Client: This site on a 2OG-Fe(II) oxygenase from Rhodospirillales mixes prolines and other nonpolar side chains with histidines, arginines and an aspartate. How does a minibinder cover the greasy parts while accommodating the polar ones?

The target is: MPHALTMPVSTIVRPSATALHLHHALEASRQQEWPFRHWLLTDTLPEPVATGVTRLPHAPAAVGDTQGRRDTHNASRIFFNPDQQQRHPVAADIAHAFQHPETVALLSSRCRAPLAGSFLRIEYCLDTAGFWLRPHTDIGAKLLTLLIYLNPPEDAQDWGTDIYADPAAAPVARTDASFNRALIFVPGSNTWHGFEPRPVRGVRRTLMVNYVVAEWQSRHELAFPDQPVSNR

The starting binder is: LTEEQKKEVEKLFKEANKEYSKLFLAGELEKSLELVKKYLKLIQKYAPEDEKTKFLEQAVEFIAALSKYEAEFFRKHKKYQ

Predicted starting complex, target first:
């Protein structure tokens, strides 16, 4: 807002370089309407930031068959909470980029999602052989889902997210999981997505960004457990 | 290290983490880089293998890489029109 001149300058925190890069990627995103509204991003994070996540010293848990459920592999997730931010500059950078009021405002307006008052949750996912997820919508506590793909090209060609028009049928699309691309959607009754069973050779790396309701129980997962996001 | 030296390292790291991160997160990459290098120099004399020193080394490398990338990225996108 170039004409928000009534606010004191000291209350306006400039976006970081990573936040500005992310804002550019969001403004360049491609909006899709079918089978549900979603957005596709390229060059989502600055390359040193995206690469920096892949170099974090975390090993995947040996989970095996996830049984198509999200709760079978929670132990393999790394949250960019205050402890991880304190240990790793890249985690702090990403967390603050998504926490920034201008980022929240841009996501809210482009995706028509009321995010103010919610809490940021950033999950680094390291999935291995046996990973799959049956069709699900994320409806409930998640107000926005943003998934960033972080795999090298030789591994990523079929590791995209499956998109469904009918959860009982085959997927109608699979997202392009090329390095540093992203998928955004606002969870609703028709936002069916998943990961059909297929080989995962090595480690599938993704960064899942959610804004969750204030009632989210697992506070240790939150980037700023005492600070809801705002859009100003 | 003596107990006094340990306390000084802790104090310097807390100052560094607070001040550099404020500049970094506000987009002042070069100022942030200069600041974190200053604190790294002070702390690494006492504790070159400490996790706090390793953190500041990571921060220097990361901020420097991002600063170079940011300058090129935004230069290209001003010409995007």
């Amino acid at each position: 807002m170039p004409h928000a001149l009534t606010m004191p300058v000291s209350t306006i925190v400039r976006p970081s370089a990573t936040a500005l890069h992310l804002h550019h990627a969001l403004e360049a995103s491609r909006q899709q309407e079918w089978p549900f509204r979603h957005w596709l991003l390229t060059d989502t994070l600055p390359e040193p930031v995206a690469t920096g996540v892949t170099r974090l010293p975390h090993a995947p848990a040996a989970v095996g068959d996830t049984q198509g459920r999200r709760d079978t592999h929670n132990a393999s997730r790394i949250f960019f909470n205050p402890d991880q931010q304190q240990r790793h500059p890249v985690a702090a950078d990403i967390a603050h980029a998504f926490q920034h009021p201008e980022t929240v405002a841009l996501l809210s307006s482009r995706c028509r999602a009321p995010l103010a008052g919610s809490f940021l949750r950033i999950e680094y996912c390291l999935d291995t052989a046996g990973f799959w997820l049956r069709p699900h919508t994320d409806i409930g506590a998640k107000l926005l889902t943003l998934l960033i793909y972080l795999n090298p090209p030789e591994d990523a060609q079929d590791w995209g997210t499956d998109i469904y028009a009918d959860p009982a049928a085959a997927p109608v699309a699979r997202t392009d999981a090329s390095f540093n691309r992203a998928l955004i959607f606002v969870p609703g009754s028709n936002t069916w997505h998943g990961f059909e069973p297929r080989p995962v050779r090595g480690v599938r790396r993704t960064l899942m960004v959610n804004y969750v309701v204030a009632e989210w129980q697992s506070r240790h997962e939150l980037a700023f457990p005492d600070q809801p996001v705002s859009n100003r | 290290l003596t107990e006094e030296q340990k306390k000084e390292v802790e104090k310097l790291f807390k100052e560094a983490n607070k001040e550099y991160s404020k500049l970094f997160l506000a987009g002042e990459l070069e100022k942030s880089l200069e600041l974190v290098k200053k604190y790294l120099k002070l702390i690494q004399k006492y504790a070159p293998e400490d996790e706090k020193t390793k953190f500041l080394e990571q921060a220097v490398e990361f901020i420097a890489a991002l600063s170079k990338y940011e300058a090129e990225f935004f230069r290209k996108h001003k010409k995007y029109q």

Consultant: We can compare each mutant with the reference, meaning the best design so far. All structures and binding changes here are computed, and none is confirmed by measurement.

Client: Binder Q58 grazes target H88, and E70 rests on target A17. What does Q58F/E70H do?

Consultant: Computed binding goes down sharply. No reliable bound structure emerges, so contacts cannot tell us which of these third-helix mutations is responsible.

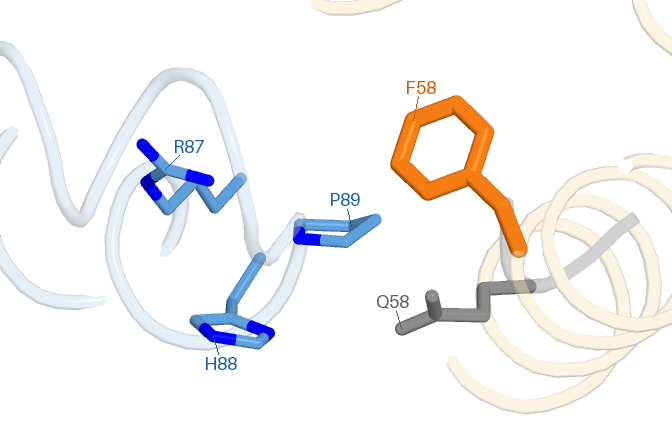
Q58F overlaid on the reference pose near target R87, H88 and P89, with the old side chain gray, the new one orange and target residues blue. Each close-up shows one of several predicted models, with close polar atoms joined by dashes; the text counts only contacts that most of the models share.

Client: Binder L25, in the first helix, touches target H96, while F73, in the third, meets target H21 and H24. How about L25K/F73I?

Consultant: It is a far poorer predicted binder, with no dependable placement. Adding charge at a packing position or removing a ring from the histidines could each be costly.

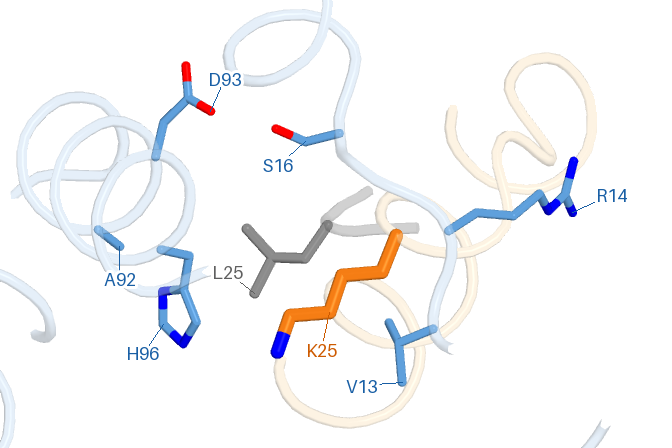
L25K overlaid on the reference pose near target R14, A92, D93 and H96.

Client: And L25K/A65E, which also replaces an alanine lying against target P48?

Consultant: That is predicted to impair binding severely, leaving the pose uncertain. Both lysine mutants fare badly, which casts suspicion on K25, though neither isolates it.

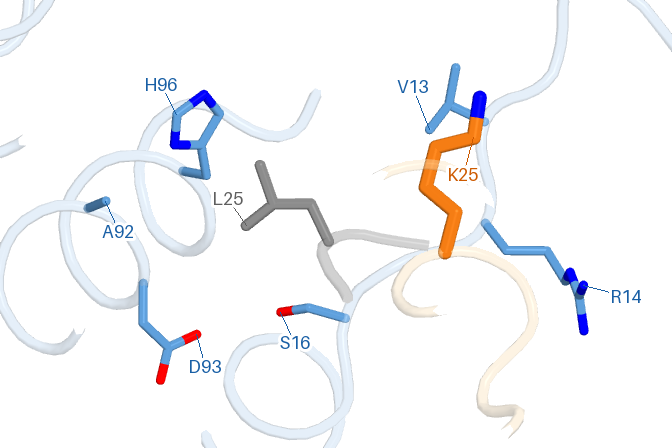
L25K superimposed on the reference pose beside target R14, D93 and H96.

Client: Binder loop residue E28 forms a salt bridge with target R14, and Y69 contacts target H21, P46 and P48. What happens with E28Y/Y69R?

Consultant: The pair is predicted to be strongly deleterious. The complex is unresolved, but losing an ion pair and putting charge against prolines are both plausible penalties.

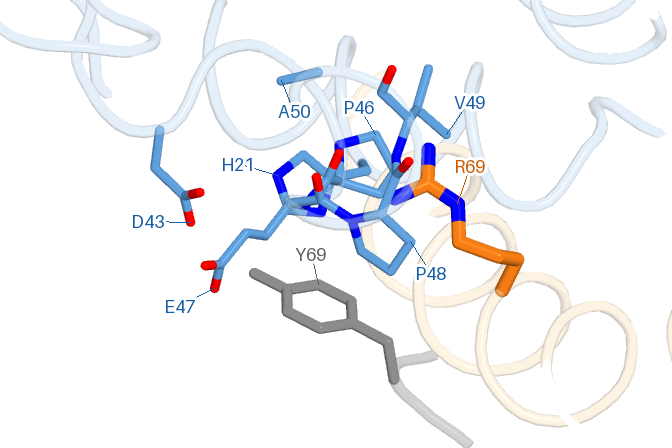
Y69R overlaid on the reference pose near target H21, P46 and P48.

Client: What about F55L/F62N? Binder F55 lies against target R87, H88 and P89, and F62 against target V49, P89, V90 and D93.

Consultant: Computed binding goes far down, without a trustworthy pose. Small, polar asparagine may cover the valines and proline poorly, although the leucine could contribute.

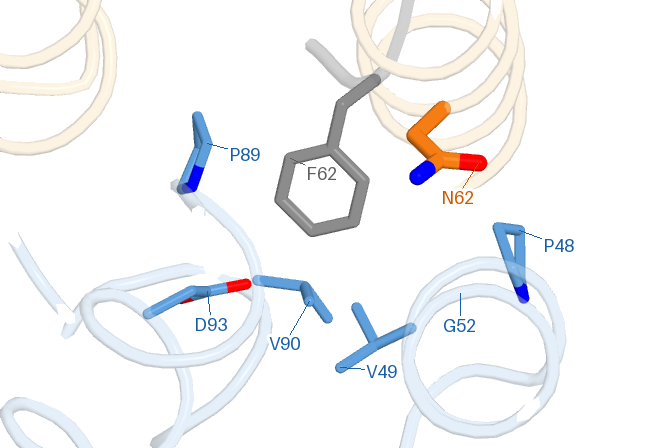
F62N with target V49, P89, V90 and D93.

Client: Binder L29, in the second helix, just reaches target A17, which E70 also contacts. How does L29F/E70Y fare?

Consultant: It is predicted to diminish binding greatly. Two larger rings might crowd that spot, but there is no reliable geometry to support the idea.

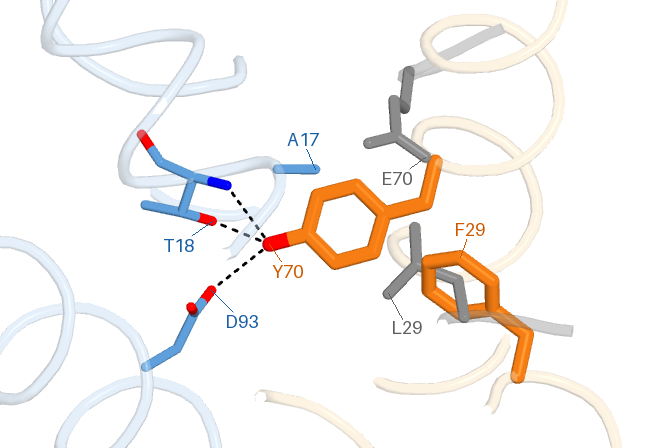
L29F/E70Y with target A17, T18 and D93.

Client: L25V/Q58F changes the leucine on target H96 and the glutamine brushing target H88. What is the result?

Consultant: This is a far better predicted binder and becomes the reference. The pose shifts: V25 still touches target H96, while F58 lies against target G52, R55 and L56. Binder F24 gains target A92, and binder A59 and I63 reach target P89. The ring probably suits the surface left open by glycine. Yet Q58F also appears in the unfavorable Q58F/E70H, so its partner matters, and the credit belongs to the pair.

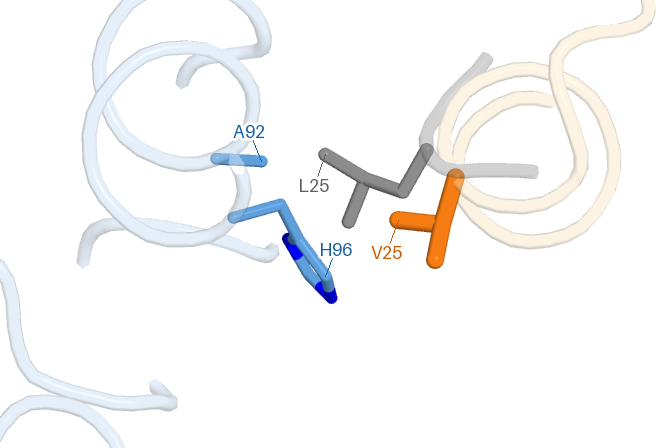
L25V near target A92 and H96, with the two binders superimposed.

Client: In this reference, binder E15 has no consistent target contact, and Y20 rests on target P89. What does E15A/Y20K do to that first helix's interface?

Consultant: It is predicted to impair binding heavily, and no convincing pose remains. Aromatic rings stack well on proline, so losing the tyrosine is the likelier cause.

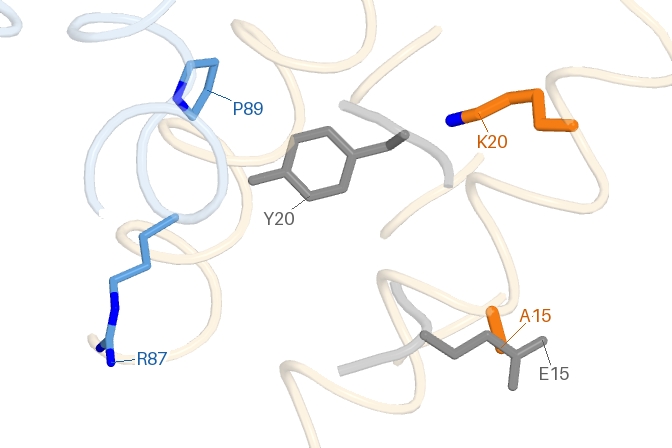
E15A/Y20K overlaid on the reference pose near target R87 and P89.

Client: Binder L66 skims target T18, V49 and D93. Loop residue Y80 touches target L20 and hydrogen-bonds to target H24 and the R14 backbone. What about L66I/Y80H?

Consultant: Computed binding goes down steeply, with the placement uncertain. Histidine may be too short to reproduce tyrosine's bonds, or branched isoleucine may suit the helix less well.

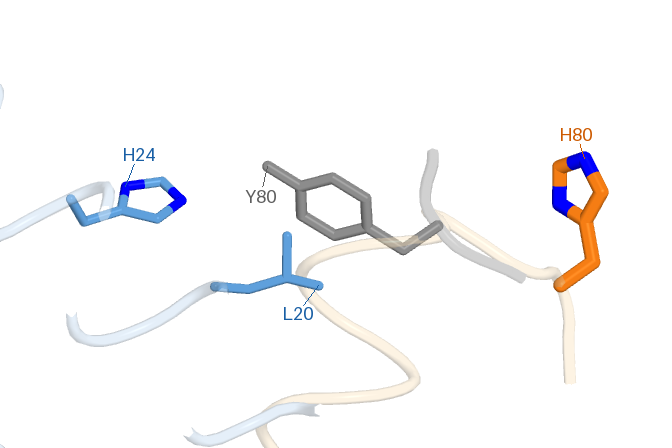
Y80H overlaid on the reference pose near target L20 and H24.

Client: Binder F55 now contacts target P57 and H88, while E15 still lacks a steady partner. How does E15A/F55E compare?

Consultant: It is predicted to improve binding, and both mutations join the reference. E55 keeps target P57 and forms a salt bridge with target R87. Binder F13 also meets that arginine, although A59 leaves target P89. Since A15 makes no steady contact, the new charge pair is the likeliest explanation, but alanine could help by stabilizing its helix.

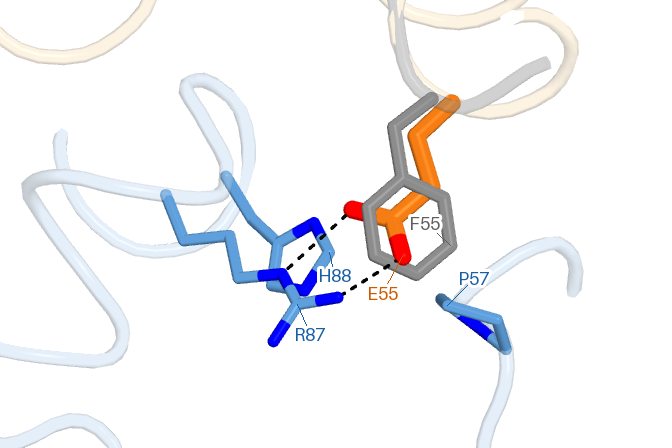
F55E with target P57, R87 and H88.

Client: Binder A26 has no regular target contact, and E61 forms a salt bridge with target R55. What follows from A26P/E61N?

Consultant: The mutant is a much poorer predicted binder. P26 reaches target R14, but N61 loses the bridge, and first-helix contacts rearrange. The missing charge, helix distortion by proline, or both may be responsible.

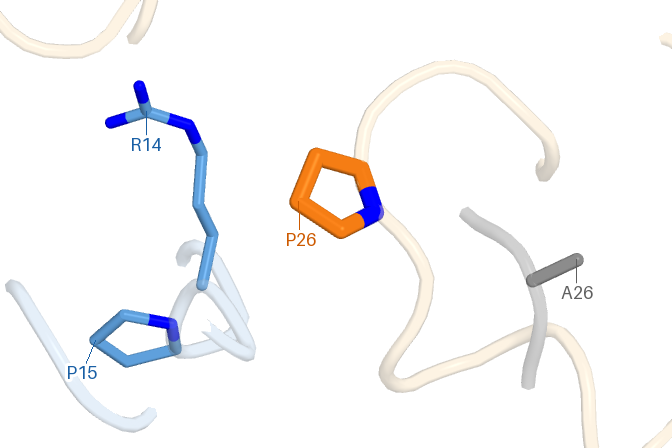
A26P near target R14 and P15, with the two binders superimposed.

Client: E55F/F58Q restores two starting residues, replacing the glutamate on target P57 and R87 and the ring on target G52, R55 and L56. What happens?

Consultant: The reversal is predicted to be highly deleterious. F55 returns to target P57 and H88, Q58 only grazes target R55 and P57, and binder Y80 loses its bond to target H24. V25 is still present, so it cannot sustain the predicted gains without this pair, probably because their ring packing and salt bridge matter.

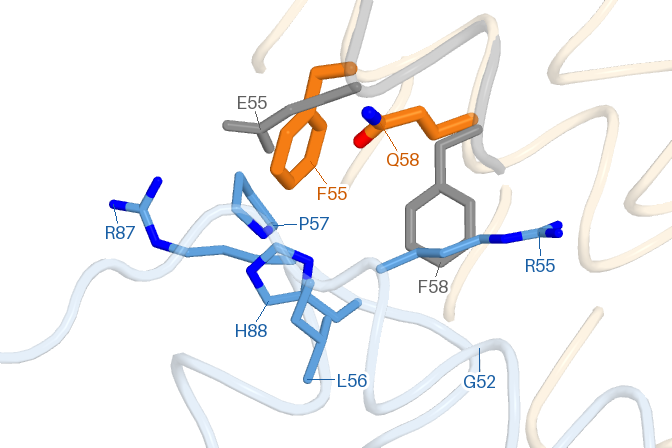
E55F/F58Q with target G52, R55, L56, P57, R87 and H88.

Client: Binder Y69 now covers target A17, H21, P46 and P48 and hydrogen-bonds to that histidine. What about E61A/Y69H, which also replaces the partner of target R55?

Consultant: Computed binding goes down a long way. H69 keeps the hydrogen bond and both prolines but loses target A17, while A61 has no steady contact. Both mutants lacking E61 suffer, suggesting its salt bridge is valuable, though neither changes it alone.

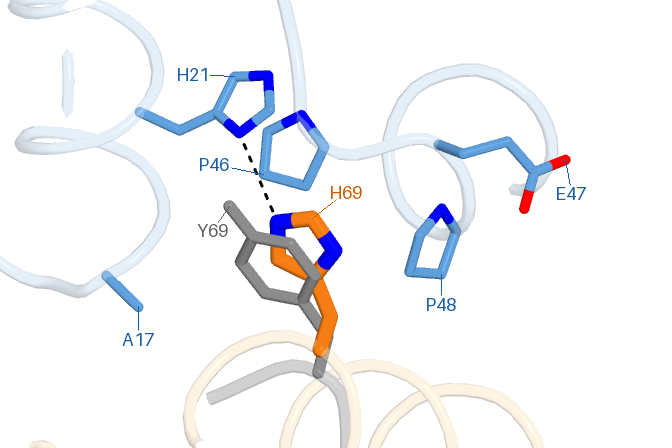
Y69H with target A17, H21, P46 and P48.

Client: Binder N17 lightly touches target Q86 and R87, and F62 sits on target V49, P89 and V90. How does N17D/F62H do?

Consultant: It is predicted to diminish binding sharply. H62 keeps the same neighbors and D17 still brushes target Q86, so their contacts explain little. Burying a more polar ring may be costly, and binder F13 and S21 also lose target R87 and Q86, respectively.

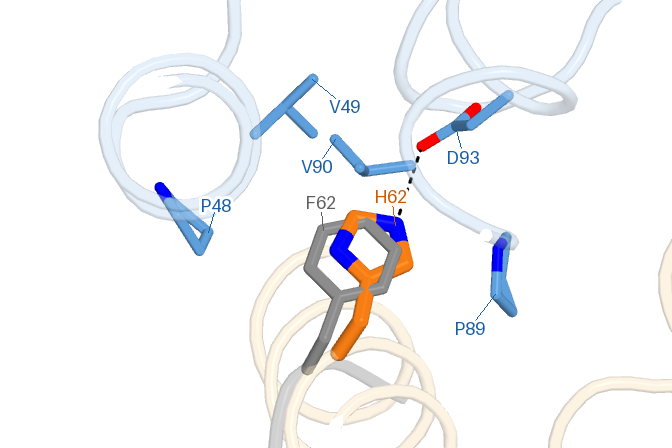
F62H with target V49, P89 and V90.

Client: And N17S/Y69V, changing that same asparagine and the tyrosine on target A17, H21, P46 and P48?

Consultant: It is a poorer predicted binder, by a plain rather than large margin. S17 retains the light contacts. V69 holds both prolines but loses target A17 and H21, as does binder F73. Valine seems to preserve some nonpolar packing while lacking tyrosine's reach and hydrogen bond.

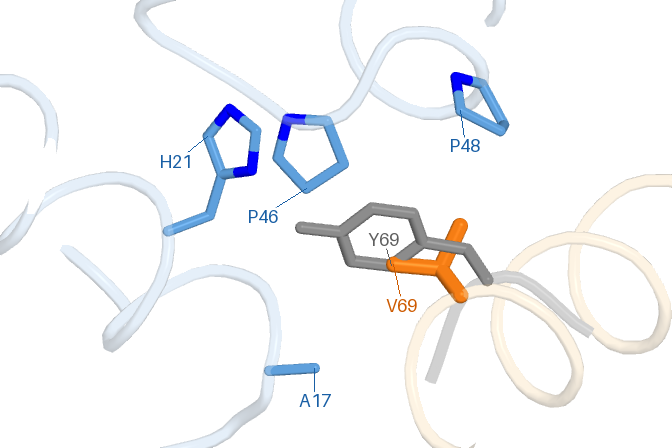
Y69V with target A17, H21, P46 and P48.

Client: Binder F24 lies across target P89, A92 and D93, and F62 across target V49, P89 and V90. What does F24Q/F62L give?

Consultant: It is predicted to impair binding greatly. Q24 hydrogen-bonds to target D93 but gives up the ring's packing, L62 misses target V49, and binder E55 loses its bridge to target R87. The added hydrogen bonding apparently cannot repay those losses.

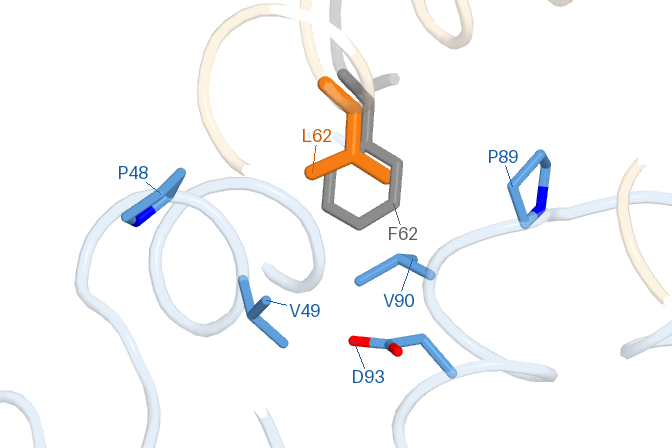
F62L with target V49, P89, V90 and D93.

Client: Which design comes out best overall?

Consultant: The one carrying E15A/L25V/F55E/Q58F. It is a far better predicted binder than the start, with a confidently modelled interface.

Its sequence is: LTEEQKKEVEKLFKAANKEYSKLFVAGELEKSLELVKKYLKLIQKYAPEDEKTKELEFAVEFIAALSKYEAEFFRKHKKYQ

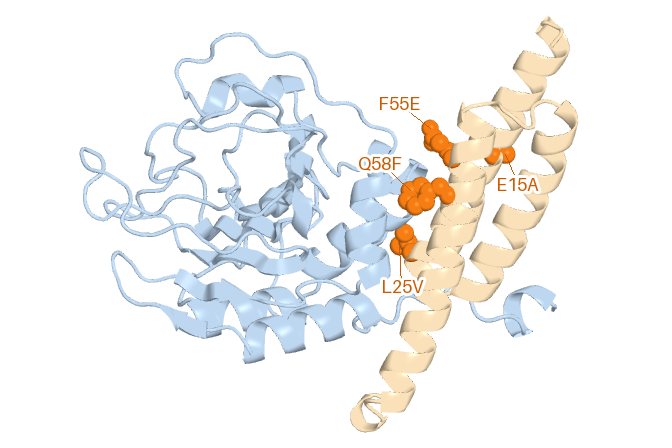
The whole final complex, with the target pale blue, the binder pale orange and side chains that differ from the start as orange spheres.

Client: So what does this target want from a binder?

Consultant: The predictions favor aromatic rings over its nonpolar patches: binder F58 on target G52, R55 and L56, and binder Y20, F24 and F62 around target P89. Binder Y69 spans target P46, P48 and H21, while binder F73, F74 and Y80 cover the target helix from A17 to H24, with Y69 and Y80 hydrogen-bonding to its histidines. They also favor acids facing the arginines, binder E55 with target R87 and binder E61 with target R55, and a compact nonpolar residue at binder position 25 against target H96.

Because the mutations come in pairs, each position's preference remains an inference. Still, the predictions argue against shrinking the rings at binder positions 20, 24, 62, 69, 73 and 80 or making them more polar, against lysine at 25, and against removing either bridging glutamate.